Student: Let me start with the surface being covered: the target is UPF0102 protein TWT_455 from Tropheryma whipplei, perhaps only one domain of it, and the binder is a nanobody.
Target sequence: MTHDVSKYALGRIAEDKACDYLSVNGYIVLDRNWYCRFGELDIIARKNGVIVAVEVKGGKRNADYPICNITVKKLSKLTFLLKAWLHENKLNEFCIDLRIDAISVTFIPELQIRHFVGIL
Starting binder sequence: QVQLQESGGGLVQAGGSLRLSCAASGTTLSSSLMGWYRQAPGKQREWVAGIRAGGTTNYADFVKGRFTISRDNAKNTVFLQMNSLKPEDTAVYYCNRLFDDDGTLEFPWGKGTQVTVSS

This is the structural model for those sequences.
Amino acid sequence: MTHDVSKYALGRIAEDKACDYLSVNGYIVLDRNWYCRFGELDIIARKNGVIVAVEVKGGKRNADYPICNITVKKLSKLTFLLKAWLHENKLNEFCIDLRIDAISVTFIPELQIRHFVGIL
Amino acid sequence: QVQLQESGGGLVQAGGSLRLSCAASGTTLSSSLMGWYRQAPGKQREWVAGIRAGGTTNYADFVKGRFTISRDNAKNTVFLQMNSLKPEDTAVYYCNRLFDDDGTLEFPWGKGTQVTVSS
């Protein structure tokens, strides 16, 4: 059985679609695909004084996964990573509201974007 | 007062190259999070590439392998080298320093520089 190269490509395209969605909805994308030795963040964006780390899941069909299932443990990790990103960029977390969001992107039968705001 | 000025745009045939420059006055660009963005008519401004305070870079997938962001601290300038240009790269290109050091100010956008890629 061949590897599913379309699954990898869907994830990359999904991230681009998520960024477009965020921009249309008034967000400014600050960074993408940031990583450190503890993990990675897909998209970091800002709106109305809030800095948001956005976890992105791509899928082929609307009826398939991806529904973003972010456990309490993963939420804690994403929050830690967002604070590490702030520190690397010399931003003061005590002056900035932080949020973790999720976006799922599916393509068939039509492009569908679901934004889950504030999954803390 | 901080000002950013984009330059280096122009008309180029598909497959060609351009190098955009982002010069700053009133601030230093070294050790700053910097981004390049573009906006085509009727579309939203979209993130193209970034260079982080620590010097690592990243790119939107639609430009990966074709564009390179870099920073020259001596010239207080950020660059975007654009190779293998396609008609869909036609846009006004902007650079921005998105936060000051305390994260409290929105940076004003410059006028941008027009890039037009003919087929």
Which part of the target does this binder cover?

Tutor: Mostly a run of strand, V29 to W34, with helix residues W85 and N89 beside it and L91 in the loop that follows. L30, I51, W85 and L91 offer nonpolar surface, while D31 brings a negative charge. In the binder, L33 in CDR1 packs on W85 and N89, R52 in CDR2 pairs with D31, and L98 and F99 in CDR3 both lie on L30. The framework helps at the edge, where D61 forms a salt bridge with the target's R12. All of these structures, and every verdict on binding below, are computed, not measured. Whether any design really binds is unknown.

Student: Trial 1 combines R52N in CDR2 with L98G and F99Y in CDR3. R52 packs on D31 and W34, forms a salt bridge with D31 and hydrogen-bonds to the backbone of R32. L98 packs on L30, and F99 on L30, I51 and L91. Say whether this trio raises predicted binding.

Tutor: It doesn't; it lowers it by a large margin, so the starting design remains the best design so far. N52 only grazes W34 and E88. G98 makes a backbone hydrogen bond to R46, and Y99 hydrogen-bonds to the backbone of N89 while packing on N89 and L91. A likely cost is the lost charge pair with D31, though the three replacements can't be separated.

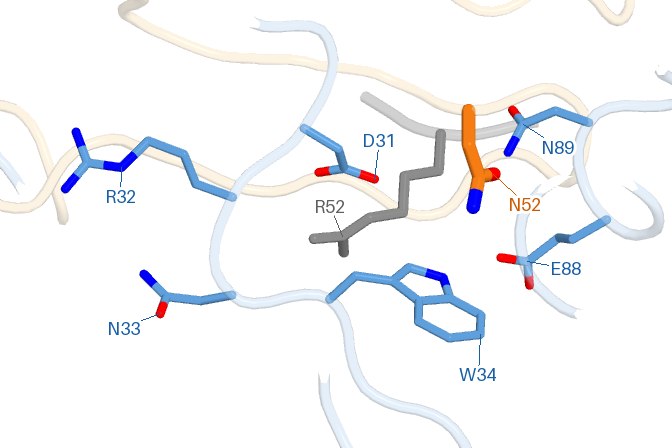
Close-up of R52N near target residues D31, R32, N33, W34, E88 and N89, with the old side chain gray, the new one orange and the target's residues blue. Throughout, dashed lines are the polar contacts of just the one model drawn; a bond that most other predictions lack is treated as absent in the text.

Student: Trial 2 is a single replacement in CDR3, E106M. E106 has only a slight contact with the target's R46. So if I introduce E106M, does predicted binding go down?

Tutor: Yes, it drops, and far. The model no longer settles on a placement for the binder, so there are no new contacts to trust. So slight an old contact doesn't explain so large a fall. The best design so far is unchanged.

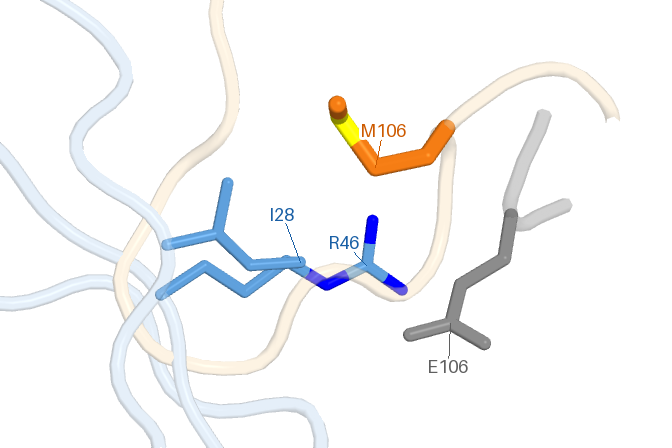
Close-up of E106M, laid onto the earlier design's pose, with target residues I28 and R46.

Student: Trial 3 joins L33F in CDR1, R52K in CDR2 and F99A in CDR3. L33 packs on W85 and N89, R52 holds D31, W34 and the backbone of R32, and F99 covers L30, I51 and L91. Should I expect the set to boost binding?

Tutor: No, expect a steep predicted decline, and the best design so far stands. Again no reliable placement emerges. Alanine is much smaller than phenylalanine, so lost nonpolar cover may contribute, but the trial can't isolate it.

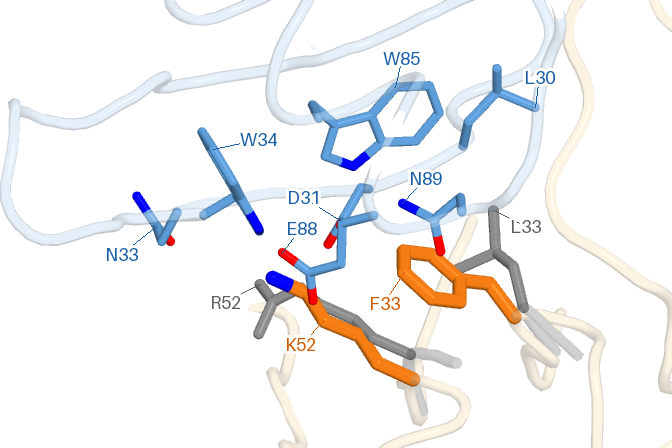
Close-up of R52K and L33F, laid onto the earlier design's pose, with target residues L30, D31, N33, W34, W85, E88 and N89.

Student: Trial 4 leaves R52 alone and makes L33E, L98S and F99Y. The old residues are the three nonpolar ones: L33 on W85 and N89, L98 on L30, and F99 on L30, I51 and L91. Say whether these raise predicted binding.

Tutor: They don't; they lower it greatly, and nothing is carried forward. The binder's position can't be predicted with confidence. A plausible reason is that charged glutamate and polar serine suit nonpolar surface poorly, with the blame still shared among three changes.

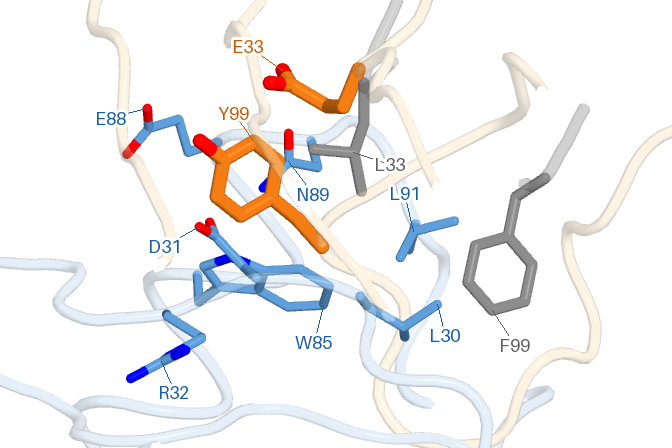
Close-up of F99Y and L33E, laid onto the earlier design's pose, with target residues L30, D31, R32, W85, E88, N89 and L91.

Student: Trial 5 tests R52 by itself, with R52L. The arginine packs on D31 and W34, pairs with D31 and hydrogen-bonds to the backbone of R32. So if I introduce R52L, does predicted binding go down?

Tutor: Yes, it drops sharply, and here one replacement carries the whole effect. The model finds no dependable pose. Leucine has no charge for D31 and can't hydrogen-bond through its side chain, which probably matters. The starting design is still the best so far.

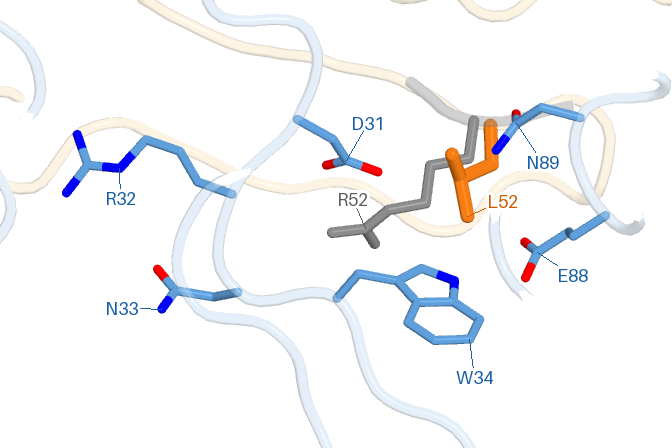
Close-up of R52L, laid onto the earlier design's pose, with target residues D31, R32, N33, W34, E88 and N89.

Student: Trial 6 is D100L, in CDR3. D100 has no steady contact with the target. Should I expect D100L to boost binding?

Tutor: Yes, a plain boost is predicted, and D100L becomes the best design so far. L100 makes no steady contact either, though L33 now also packs on L30. Removing an unpaired charge may help, but the contacts don't really account for the gain.

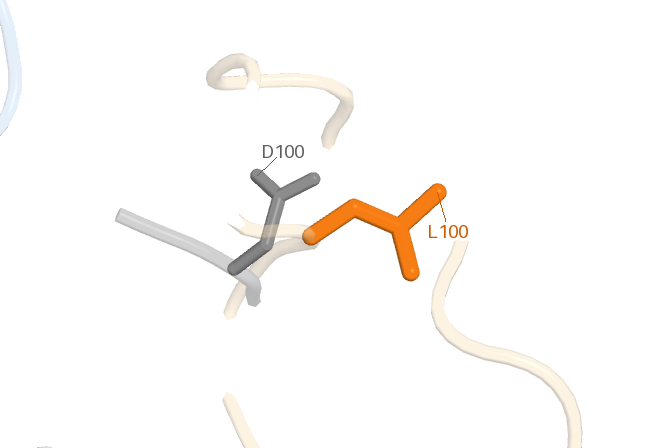
Close-up of D100L, with no target residue close enough to be drawn.

Student: Trial 7 builds on that design with L33W, R52K and L105Y. L33 packs on L30 and W85. R52 keeps its hold on D31 and W34 and hydrogen-bonds to the backbones of R32 and N33. L105, in CDR3, packs on R46, G49, I51 and I96 and makes a backbone hydrogen bond to R46. Say whether the trio raises predicted binding.

Tutor: It doesn't; it lowers it severely, so the D100L design is kept. The binder shifts on the target, and none of the three new residues has a steady contact. Tryptophan and tyrosine are bulkier than leucine and may not fit where the leucines did, but the trial can't say which change moves the binder.

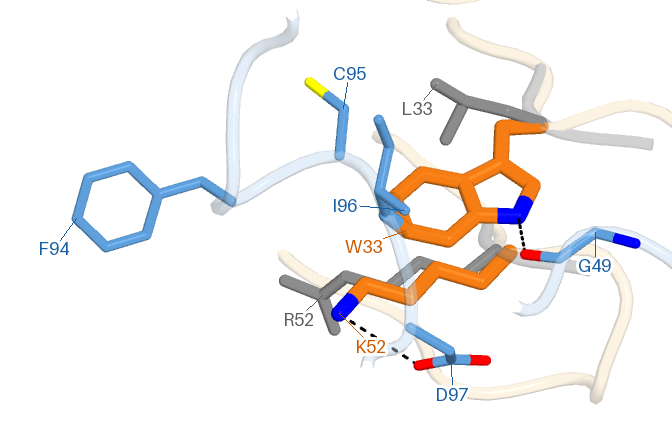
Close-up of R52K and L33W, with the old binder laid onto the new pose and target residues G49, F94, C95, I96 and D97.

Student: Trial 8 returns to position 106 with E106I. In the current best, E106 has no steady target contact. So if I introduce E106I, does predicted binding go down?

Tutor: Yes, it drops a long way, and the best design so far stays put. I106 just brushes R46. Elsewhere, L33 loses L30, R52 loses its hydrogen bond to the backbone of N33, N58 loses its hydrogen bond to N33, and K64 comes near the like-charged R12. Why a change at 106 would cause this isn't clear from the contacts.

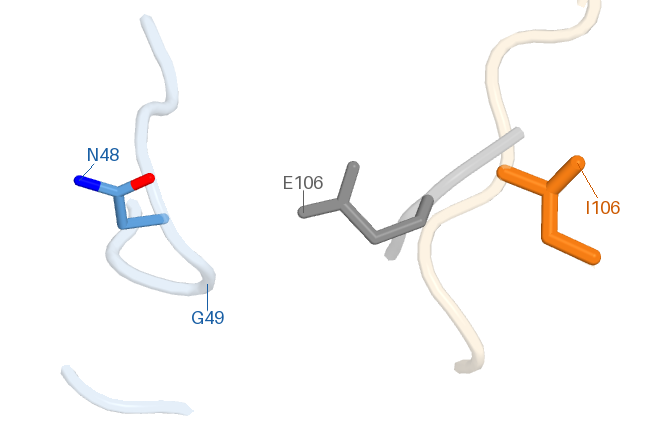
Close-up of E106I, with target residues N48 and G49.

Student: Trial 9 puts R52K, F99Y and L105W together. R52 grips D31, W34 and the backbones of R32 and N33; F99 now packs on L91 alone; L105 covers R46, G49, I51 and I96. Should I expect a boost?

Tutor: No, expect a large decline in predicted binding, with no change to the best design so far. No trustworthy pose comes out. Tryptophan's size may be awkward in place of L105, but R52K and F99Y are equally open to suspicion here.

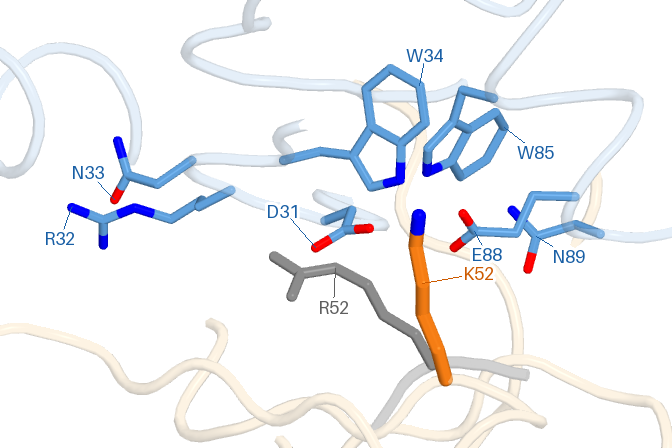
Close-up of R52K, laid onto the earlier design's pose, with target residues D31, R32, N33, W34, W85, E88 and N89.

Student: Trial 10 takes S31E in CDR1 with R52G and A53E in CDR2. S31 lightly touches K90, A53 lightly touches E88, and R52 has the D31, W34 and backbone contacts already described. Say whether this raises predicted binding.

Tutor: It doesn't; it lowers it heavily, and the best design so far is retained. The binder's placement becomes uncertain. Glycine has no side chain to replace arginine's contacts, a likely loss given how R52L fares alone, though the two glutamates may also matter.

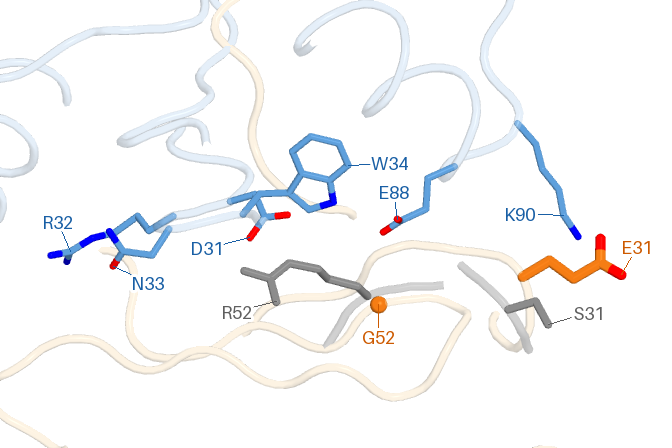
Close-up of R52G and S31E, laid onto the earlier design's pose, with target residues D31, R32, N33, W34, E88 and K90.

Student: Trial 11 is F99L alone. F99 packs on L91. So if I introduce F99L, does predicted binding go down?

Tutor: Yes, it drops, plainly but less drastically than in the earlier declines, and F99 stays. L99 actually packs on more residues: L30, I51, W85 and L91. Meanwhile L33 loses L30, and R52 and N58 lose their hydrogen bonds to N33. Leucine lacks an aromatic ring, which may count, but more contacts at one position clearly don't guarantee a better prediction.

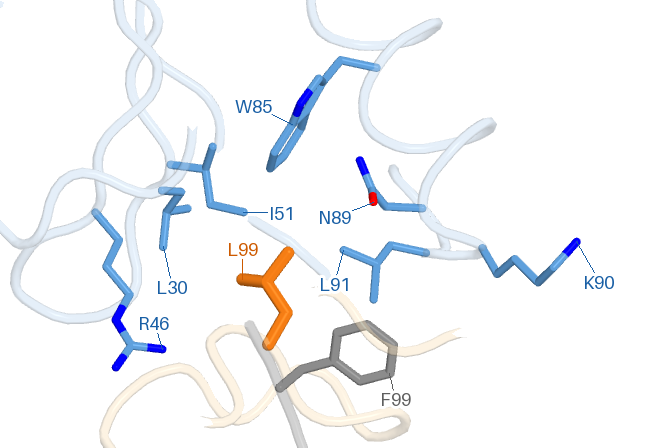
Close-up of F99L, with target residues L30, R46, I51, W85, N89, K90 and L91.

Student: Trial 12 brings L29S in CDR1, A53G in CDR2 and F99Y in CDR3. L29 has no steady contact, A53 slightly touches E88, and F99 packs on L91. Should I expect a boost?

Tutor: Yes, a clear boost is predicted, and all three replacements are carried forward. G53 makes a backbone hydrogen bond to N89, G54 pairs backbone to backbone with E88, T56 hydrogen-bonds to E88, and R52 packs on E88 too. Y99 touches L91 only lightly, and S29 touches nothing steadily. Glycine's small size may let CDR2 settle against the helix, but the credit belongs to the trio.

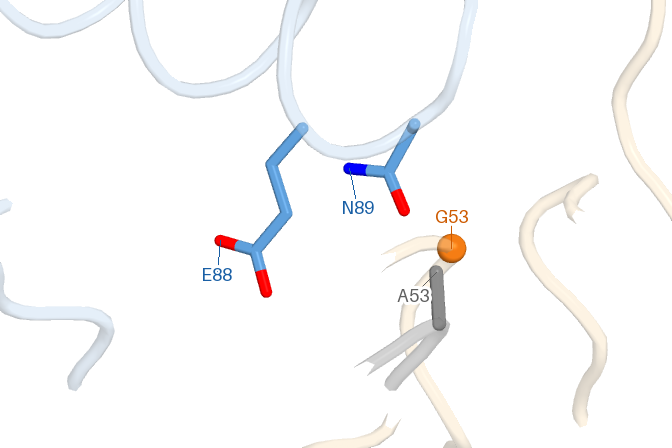
Close-up of A53G, with target residues E88 and N89.

Student: Trial 13 adds S31N and M34G in CDR1 and F107E in CDR3. S31 packs on K90, M34 has no steady contact, and F107 packs on I28, L30 and R46. Say whether the set raises predicted binding.

Tutor: It does, plainly, and this trio joins the best design so far. N31 still packs on K90, and G34 remains without steady contact. E107 gives up the nonpolar packing but forms a salt bridge with R46. Those opposite charges suit each other and may explain part of the gain, though no replacement is tested alone.

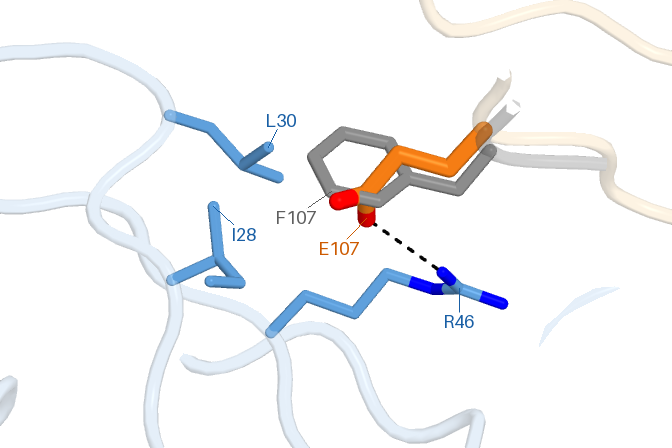
Close-up of F107E, with target residues I28, L30 and R46.

Student: Trial 14 is Y99D. Y99 has just a light contact with L91. So if I introduce Y99D, does predicted binding go down?

Tutor: Yes, it drops far, and Y99 is kept. D99 has no steady contact, L98 comes off L30, and L100 loses C95. A small charged residue is probably a poor match for the nonpolar surface around L91.

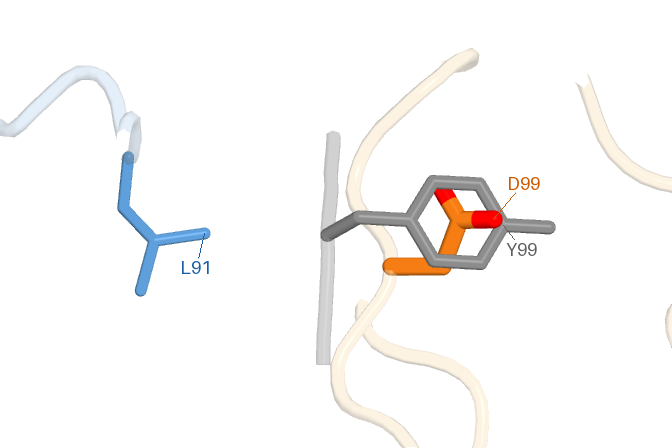
Close-up of Y99D, with target residue L91.

Student: Trial 15 gives R52K on its own. R52 now packs on D31, W34 and E88, pairs with D31 and hydrogen-bonds to the backbone of R32. Should I expect a boost?

Tutor: No, expect a large predicted decline, and R52 stays. K52 keeps the salt bridge with D31 and packs on E88 and N89, but W34 and the hydrogen bond to R32 are gone. Positive charge alone seems insufficient; arginine's larger polar group probably supports more contacts at once.

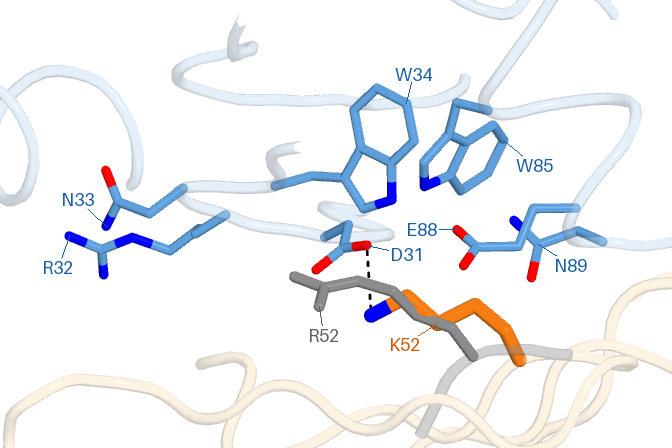
Close-up of R52K, with target residues D31, R32, N33, W34, W85, E88 and N89.

Student: Trial 16 combines L33Q, L98E and G103I. L33 packs on L30, W85 and N89; L98 packs on L30 and L91; G103, in CDR3, slightly touches C95. Say whether these raise predicted binding.

Tutor: They don't; they lower it dramatically, and the best design so far is untouched. The binder adopts a different pose: Q33 reaches G49, E98 hydrogen-bonds to the backbone of N92 and packs on I96, and I103 brushes I28 and L30. Polar and charged side chains likely suit L30 less well than leucines, but the three changes share the result.

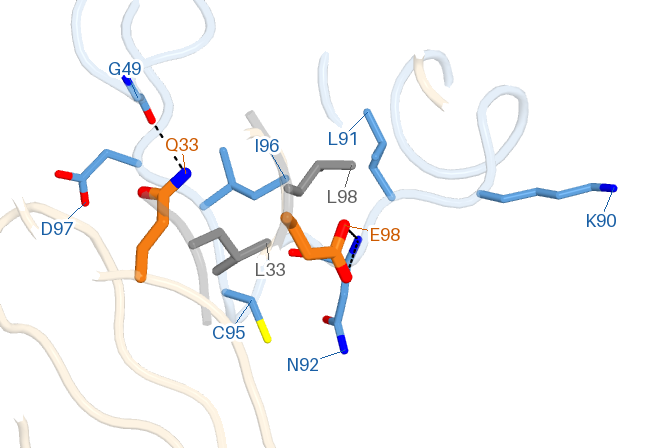
Close-up of L98E and L33Q, with the old binder laid onto the new pose and target residues G49, K90, L91, N92, C95, I96 and D97.

Student: Which design finishes as the overall best?

Tutor: The one from trial 13, carrying L29S, S31N, M34G, A53G, F99Y, D100L and F107E. Its predicted binding is far better than the starting design's, and its modelled interface is confident.
Final binder sequence: QVQLQESGGGLVQAGGSLRLSCAASGTTSSNSLGGWYRQAPGKQREWVAGIRGGGTTNYADFVKGRFTISRDNAKNTVFLQMNSLKPEDTAVYYCNRLYLDDGTLEEPWGKGTQVTVSS

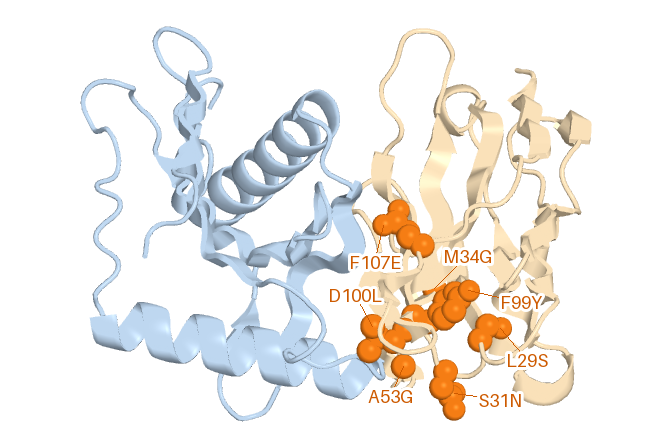
The whole final complex, with the target pale blue, the binder pale orange and the side chains that differ from the start shown as orange spheres.

Student: So what does this target want from a binder?

Tutor: The predictions favor an arginine at 52 above all. It spans D31, W34, E88 and the backbone of R32, and every substitute tried does far worse, including leucine and lysine alone. Around it they favor nonpolar side chains: L33 on L30 and W85, L98 on L30 and L91, L100 on L91, C95 and I96, and L105 on R46, I51 and I96. Replacements at 33, 98 and 105 always fare badly, but always in company, so that advice is less certain. D100L helps alone.

At 99, tyrosine belongs to the best design, leucine is worse than phenylalanine, and aspartate is far worse than tyrosine. Glycine at 53, beside E88 and N89, and glutamate at 107, facing R46, both arrive in favorable trios, so their own shares are unknown. E106 is best left alone, since both substitutes fall far for reasons the contacts don't show. What the predictions advise against is losing R52, and, more tentatively, putting charged or polar groups against L30 and L91 or bulky aromatics at 33 and 105.